# Mutating a minibinder against a Ysc84 domain protein

The target is a Ysc84 actin-binding domain-containing protein from Prevotellaceae.

Target sequence: MTTEKLIKAIKDYERHALPISKNVFTGDNITAELIEKHCNRYGINCQGEQPILIVNDSIVGSFGGYGWTGLMITDKTLYYKCTKDSFLSGLVALSSKGIIPLEQVHTIAIGHHDTCFGTAYVGHQLVINNEVMGLLRMGGSIEYDEKAISQLTHIFKATR

Starting binder sequence: MSEEEFVRQWVEAIIKEYREELGVKDVRVYPYPYRDPKGRKHVAAFVYANGKLAEIEIIRIPPQ

The predicted pose of the binder on its target:
């Protein structure tokens, strides 16, 4: 994936006035506060990188209480933090973080994934280069953010 | 950046996030490096908040 293809896909999506999720941030909607929060989440210093797209999570999950998630794509790198659909007593968050150079990102998919054990919470399955990374929790985690799934699916297909 | 410096920065970032976003100042983080069956390097960070295990964070170390 290239920076130019991603920016073009975002601009094309916005030109068609398609629905935009409150959990997906691009362009002028990316604030310095949001950038700092996500850089801390991935354990990085973001100086020298330009954030292009951020998927935010403002809701702490019902199990573990500390398992925030996110996705950030810069002009150089893809960063993620996902939760696993794996229950550890309900008191401990299990999460996975990753750092992928942007030129190594070939495909990204966001999908539906009901949590195991039939709980009221849902997860948005992140798949990068046909590898499942885990779940993104967006917008309350009780219902899918269908706008985010549609928006991100449209944008990421257009980067191919 | 060395793997040791990367892990140190990552640990400090976890502590900062718990303090600033969650208001938890008693945070201890114990990193344990390992390799998966495909030989890829990971670190499992056991995060204790107020003396209780709150999170296990697994990060794949970028190739150097």
């Amino acid at each position: 994936m290239t920076t130019e293809k991603l920016i073009k896909a975002i601009k094309d999506y916005e030109r068609h006035a398609l629905p935009i999720s409150k959990n997906v941030f691009t362009g002028d909607n990316i604030t310095a506060e949001l950038i700092e929060k996500h850089c801390n989440r991935y354990g990085i210093n973001c100086q020298g990188e330009q954030p292009i797209l951020i998927v935010n999570d403002s809701i702490v999950g019902s199990f573990g209480g500390y398992g925030w998630t996110g996705l950030m794509i810069t002009d150089k790198t893809l960063y993620y933090k996902c939760t696993k659909d794996s229950f550890l007593s309900g008191l401990v968050a299990l999460s996975s973080k990753g750092i992928i150079p942007l030129e190594q990102v070939h495909t990204i998919a966001i999908g539906h994934h009901d949590t195991c054990f039939g709980t009221a919470y849902v997860g948005h399955q992140l798949v990068i280069n046909n590898e499942v990374m885990g779940l993104l929790r967006m917008g309350g985690s009780i219902e899918y953010d269908e706008k985010a799934i549609s928006q991100l699916t449209h944008i990421f297909k257009a980067t191919r | 950046m060395s793997e040791e410096e990367f892990v140190r920065q990552w640990v400090e970032a976890i502590i900062k996030e718990y303090r600033e976003e969650l208001g938890v100042k008693d945070v201890r983080v114990y990193p344990y490096p390992y390799r998966d069956p495909k030989g890829r390097k990971h670190v499992a960070a056991f995060v204790y908040a107020n003396g209780k295990l709150a999170e296990i964070e697994i990060i794949r170390i970028p190739p150097q």

All structures and outcomes here are computed predictions, and none comes from an assay.

## The first helix

The first mutant is A13→V/Y18→R/E21→V/R60→L. In the starting binder, A13 grazes target N40 and G43, Y18 grazes target Y66, and E21 rests on target W68. On strand 3, R60 pairs its backbone with target K97 and forms a salt bridge to target E131. With these mutations in place, the binder is predicted to bind far worse. The model cannot place it reliably, so no single mutation can be blamed. The starting design remains the current lead.

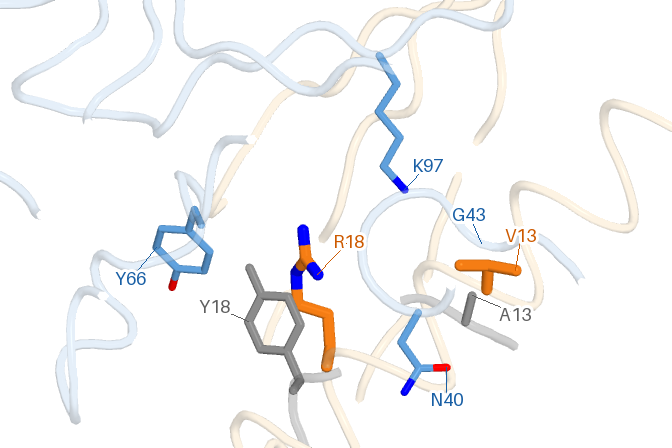
A13→V and Y18→R with target N40, G43, Y66 and K97; in close-ups, old side chains are gray, new ones orange and target residues blue. The close-ups each come from a single predicted structure, whose polar contacts are dashed; the description keeps to bonds found in a majority of the models.

E17→L replaces a helix glutamate that forms a salt bridge with target R41. Its predicted affinity comes out behind the current lead's, and its docking is uncertain. Leucine cannot balance the arginine's charge, which suggests that this ion pair helps position the helix.

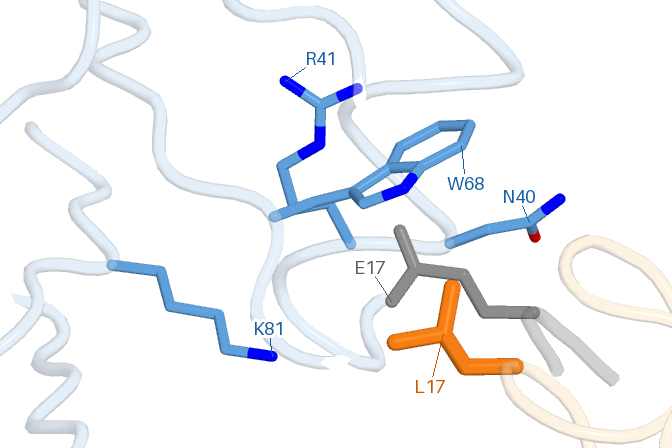
E17→L with target N40, R41, W68 and K81.

A13→D/L22→I changes two light helix contacts, A13 with target N40 and G43, and L22 with target Y66. Were the binder to take on both, the expected result would be a large loss of binding. No dependable complex emerges. A charge close to the target surface could be costly, as could a β-branched residue in the helix, but the two are not separated.

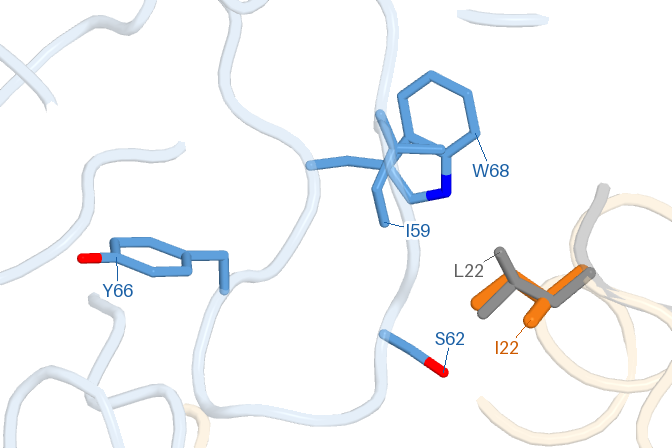
L22→I with target I59, S62, Y66 and W68.

Y18→I/L22→W alters two residues that brush target Y66. The pair makes the binder bind worse in the prediction. W22 lies against target Y66, but I18 makes no lasting contact. Binder E17 also leaves target R41 for K97, while binder E21 takes over R41. That swap suggests a shifted helix, which may outweigh the new aromatic contact.

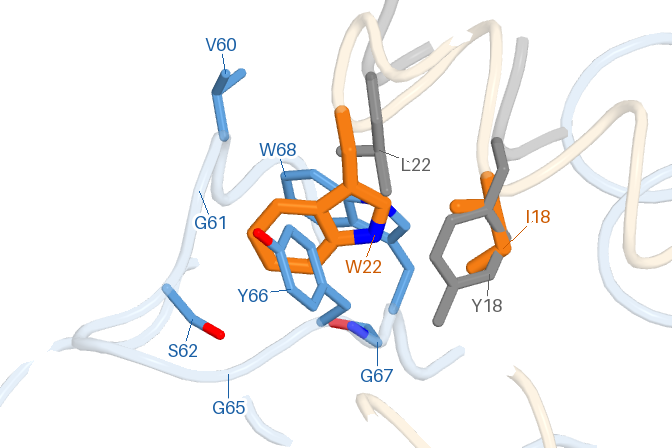
L22→W and Y18→I with target Y66, W68 and neighboring residues.

## Strand 3 and its surroundings

A54→V sits on strand 3, where the alanine's backbone hydrogen-bonds to that of target A93. This mutant is predicted to bind about as strongly as the current lead and is not kept. Valine preserves the pairing and reaches target Y66, an extra contact that apparently adds little alone.

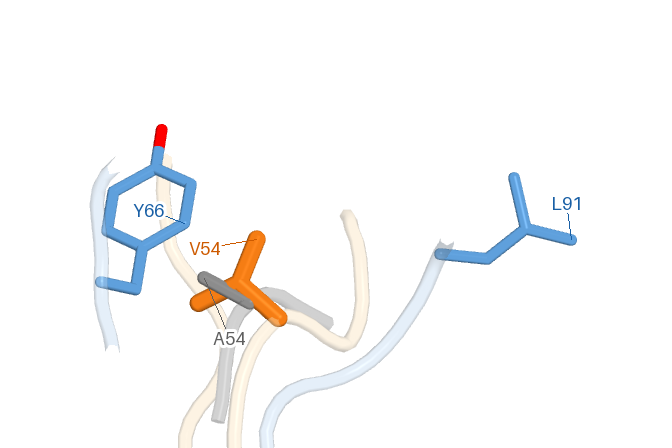
A54→V with target Y66 and L91.

Next is Q9→E/E21→A/R40→K/L53→P. Binder Q9 skims target G43, E21 lies against target W68, R40 on strand 2 pairs with target E131, and L53 covers target V92. With this set in place, the modelled binder binds worse. E9, A21 and K40 hold no stable contacts, and P53 only brushes target L91 and V92. Binder E57 gains packing against target K97, but the scattered losses probably count for more. Proline also suits a β-strand poorly.

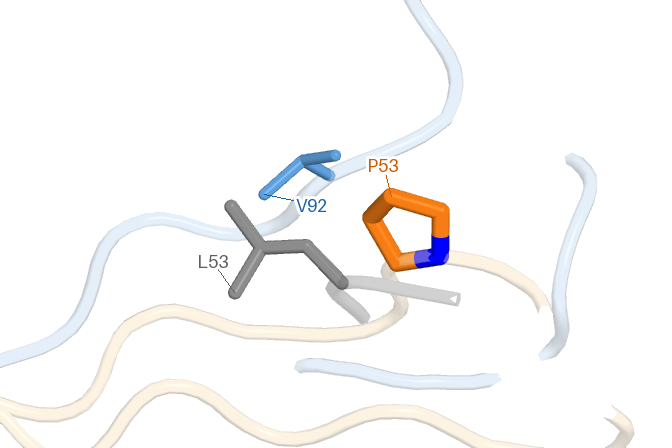
L53→P with target V92.

E57→R/R60→E reverses two charges on strand 3, where E57 forms salt bridges to target K81 and K97, and R60 to target E131. The predicted affinity falls far behind the current lead's, with no trustworthy placement. Each new residue would face its own charge on the target, so repulsion is a likely cause.

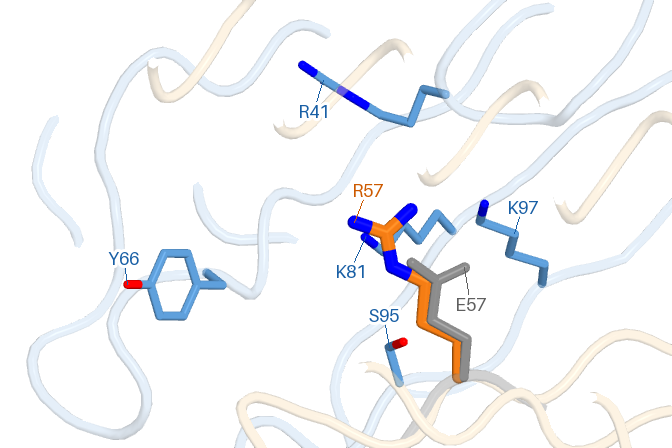
E57→R, laid onto the earlier design's pose, with target R41, Y66, K81, S95 and K97.

In G23→R/A49→V/K52→R/A54→V, binder G23 in a loop and A49 on strand 2 have no regular target contact. K52 grazes target L91, and A54 pairs with target A93. Were the binder to adopt all four, the computed result would be improved binding, so this becomes the current lead. The contacts at these positions are essentially unchanged and do not explain it. Valines may stabilize the binder's sheet, although A54→V alone made no clear difference.

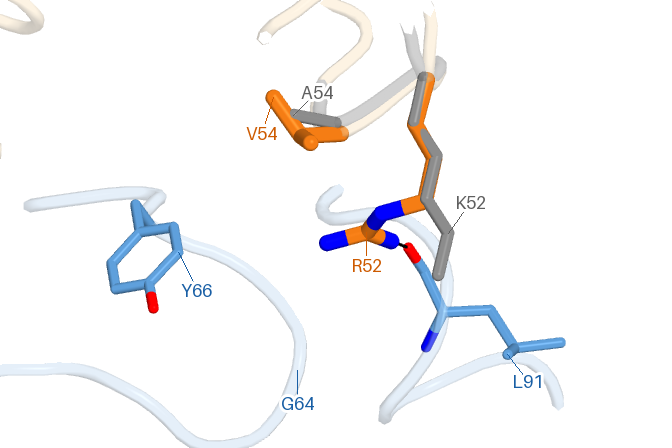
A54→V and K52→R with target G64, Y66 and L91.

R60→T/P62→L changes the end of strand 3 and the following loop, where neither residue holds a steady contact in the current lead. These mutations make the binder bind worse, by prediction. T60 now just reaches target K97, and L62 target I99. Such faint contacts do not account for the loss.

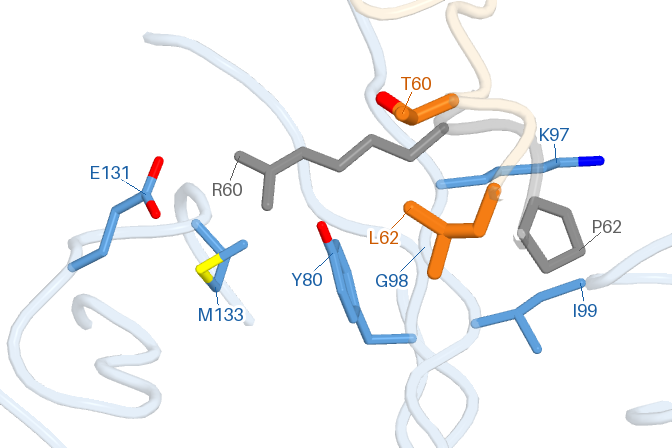
R60→T and P62→L with target K97, G98, I99 and E131.

## Where helix and strand share the target surface

In Q9→I/K16→Y/E21→I/I58→N, binder Q9 has no lasting contact, K16 lies against target N40, and E21 against target W68. I58 pairs its backbone with target S95 and K97. The mutant is expected to bind less strongly than the current lead. These contacts all survive, and I9 brushes target G43, so the cause is unclear. Losing the helix charges may matter, as may putting polar asparagine near target L94.

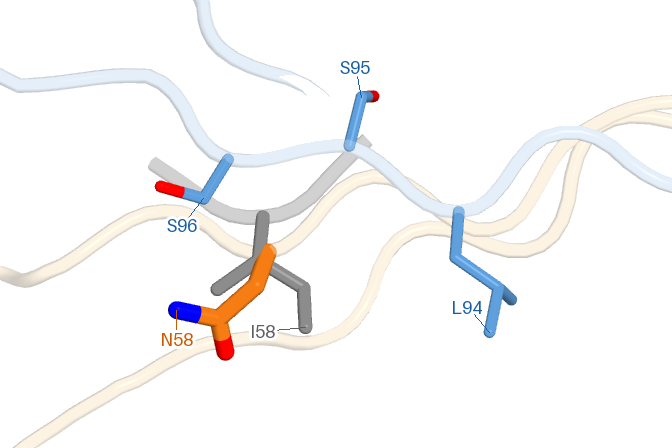
I58→N with target L94, S95 and S96.

A13→V/I58→L changes the helix alanine that now sits against target G43 and the isoleucine paired with target S95 and K97. With both in place, predicted binding improves, and the mutant becomes the current lead. V13 stays against target G43, while L58 keeps the pairing and adds contact with target L94. Binder W10 gains target Y42, and binder I56 loses target V92. The leucine–leucine packing is a plausible source of the gain, though it is not isolated. Evidently V13, also in the first mutant, can be tolerated.

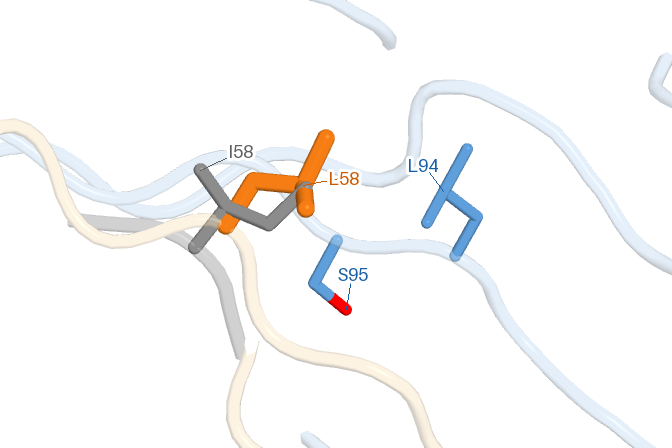
I58→L with target L94 and S95.

R52→K/L58→M/I59→S/R60→L lies entirely on strand 3. R52 hydrogen-bonds to the backbone of target L91, L58 contacts target L94, I59 lies along target K97, and R60 pairs with K97's backbone. Set against the current lead, the computed affinity comes out far behind. No reliable complex is found. Changing both ends of the strand may undermine its pairing, but the individual effects are unknown.

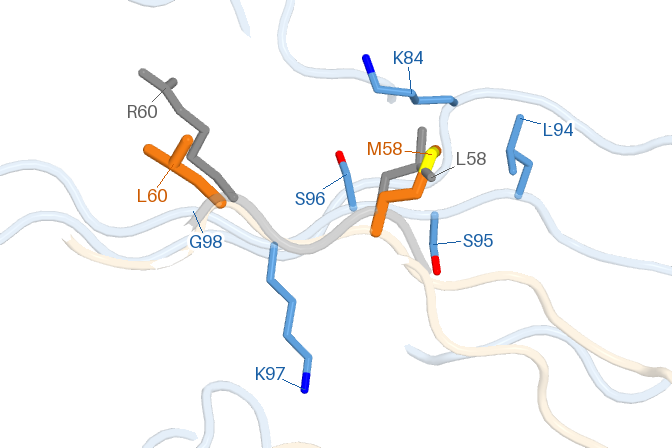
L58→M and R60→L with target K84 and L94 through G98.

V54→H/L58→Q replaces two hydrophobic strand residues, which in the current lead contact target Y66 and L94 respectively. Taking on this pair would bring a predicted loss of binding. Both positions keep their backbone bonds, but H54 moves to target S62 and Q58 gives up target L94. Binder R60 loses its pairing with target K97, while binder E17 gains salt bridges to target K81 and K97. The strand seems to need nonpolar packing as well as hydrogen bonds.

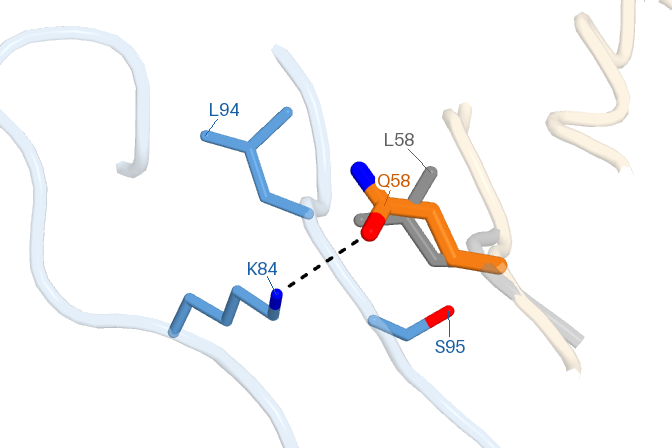
L58→Q with target K84, L94 and S95.

W10→Q replaces a helix tryptophan wedged against target Y42 and K97. This mutation makes the binder bind better in the model, and it joins the current lead. Q10 hydrogen-bonds to target K97 and the backbone of target Y42, and binder Y18 gains contact with target W68. A slimmer, polar side chain probably suits these partners better and may let the helix settle.

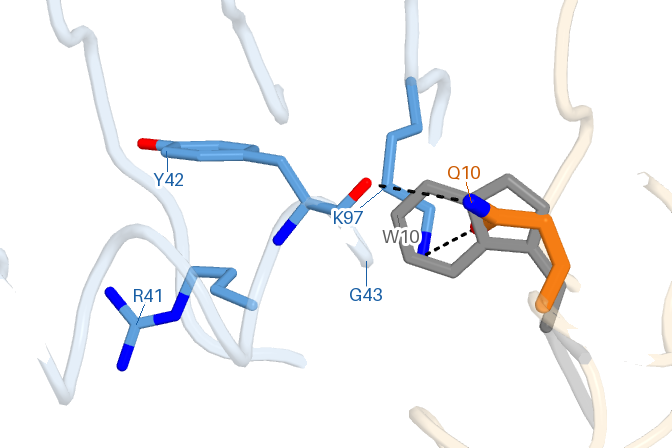
W10→Q with target R41, Y42, G43 and K97.

## Around target W68, R41 and K81

In E21→G/E55→I/L58→Y/R60→K, binder E21 rests on target W68. E55 touches target G67 and A93, forms a salt bridge with K81 and hydrogen-bonds to S95. L58 contacts target L94, and both L58 and R60 pair with the target's backbone. The mutant is predicted to bind much less strongly than the current lead. Y58 and K60 keep the pairing, but Y58 loses target L94, and I55 touches only target A93 and L94. G21, Y18 and L22 all lose target W68. Giving up both the polar anchor and this aromatic patch probably explains much of the drop.

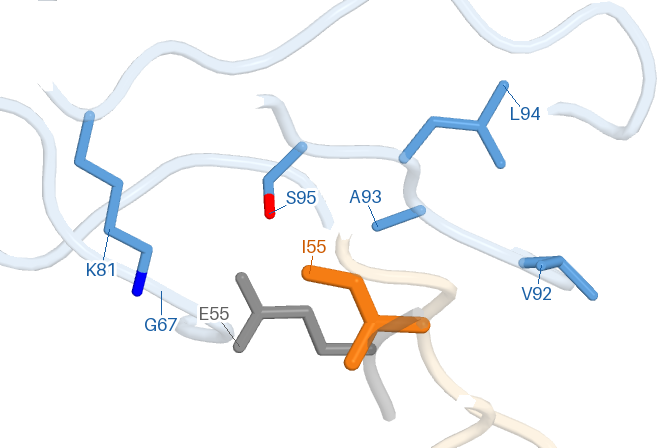
E55→I with target G67, K81, A93, L94 and S95.

E21→D shortens the helix residue lying against target W68 while keeping its charge. With it in place, modelled binding is worse. D21 forms a salt bridge with target R41, and binder E17 hydrogen-bonds to target W68, but positions 18, 21 and 22 all stop packing against that ring. Charge alone seems insufficient, and glutamate's extra reach probably helps seat the helix.

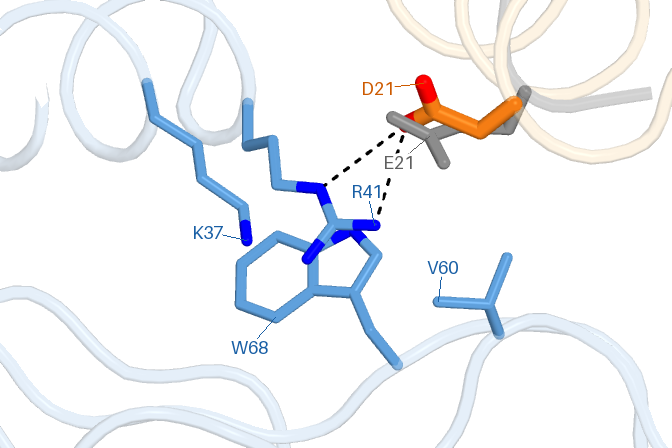
E21→D with target K37, R41, V60 and W68.

V13→G/E57→Q changes the valine against target G43 and the glutamate that forms salt bridges with target K81 and K97. Its predicted affinity comes out ahead, making it the current lead. G13 only skims target N40 and G43, while Q57 still lies against target K81 and hydrogen-bonds to K97. Binder F6 gains target I99, Q10 bonds to the backbone of target G43, and K16 pairs with target E36. Glycine may let the helix approach more closely, though either mutation could be responsible.

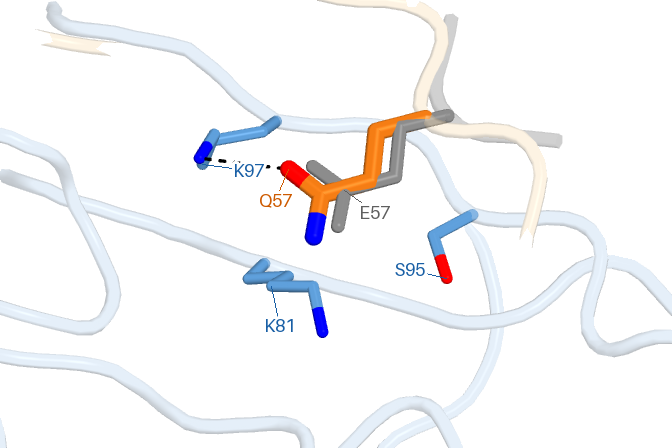
E57→Q with target K81, S95 and K97.

F6→L/E17→L alters two helix residues. F6 rests on target I99, while E17 lies against target R41 and W68 and forms a salt bridge with R41. Were the binder to take on both, a large loss of binding would be expected. L6 no longer reaches the target, and L17 keeps only target W68. Binder Y18 loses target W68, and binder E20 loses its hydrogen bond to target N40. Binder E21 gains target K37 and R60 regains target E131, evidently without compensating. As with E17→L alone, the missing ion pair probably contributes.

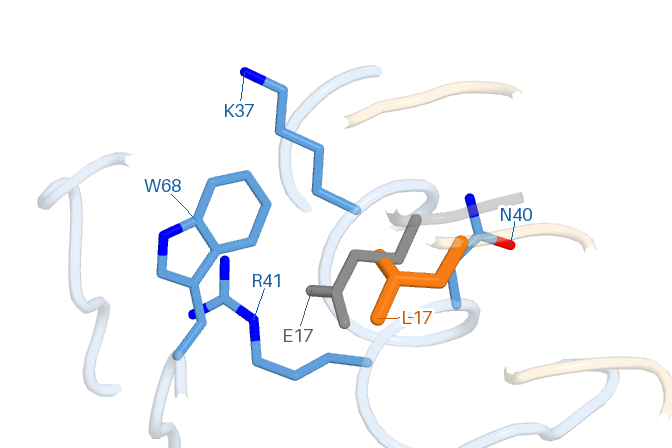
E17→L with target K37, N40, R41 and W68.

## The whole interface

The best design carries W10→Q/A13→G/G23→R/A49→V/K52→R/A54→V/E57→Q/I58→L relative to the start. It is predicted to bind far better, with a confidently modelled interface.

Final binder sequence: MSEEEFVRQQVEGIIKEYREELRVKDVRVYPYPYRDPKGRKHVAAFVYVNGRLVEIQLIRIPPQ

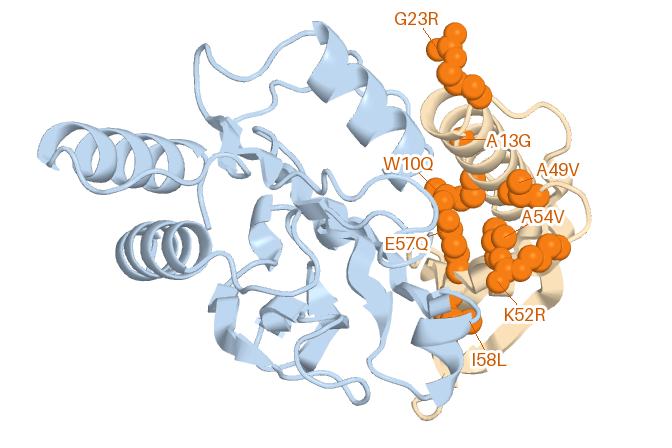
The final complex, with the target pale blue, the binder pale orange and side chains that differ from the start as orange spheres.

The predictions favor a binder strand whose positions 54, 56, 58 and 60 pair with the backbone of target A93, S95 and K97. Hydrophobic side chains line it: L53 against target V92, V54 against Y66, and I56 and L58 against L94. Binder E55 supplies the charge for target K81, while position 57 can be a neutral glutamine. R60 is worth keeping, since every mutant replacing it scores lower, though always with other mutations present.

On the helix, the clearest preferences, each backed by a single mutation, are glutamine over tryptophan at 10, glutamate over leucine at 17 beside target R41, and glutamate over aspartate at 21 beside target W68. Binder Y18 and L22 cover target Y66 and W68, and F6 covers target I99. Position 13 accepts small, uncharged residues.

The predictions argue against shortening the side chains that cover target W68 or removing the acids facing target R41 and K81. More tentatively, they disfavor charge reversals on strand 3, proline at 53, aspartate at 13 and polar residues at 58.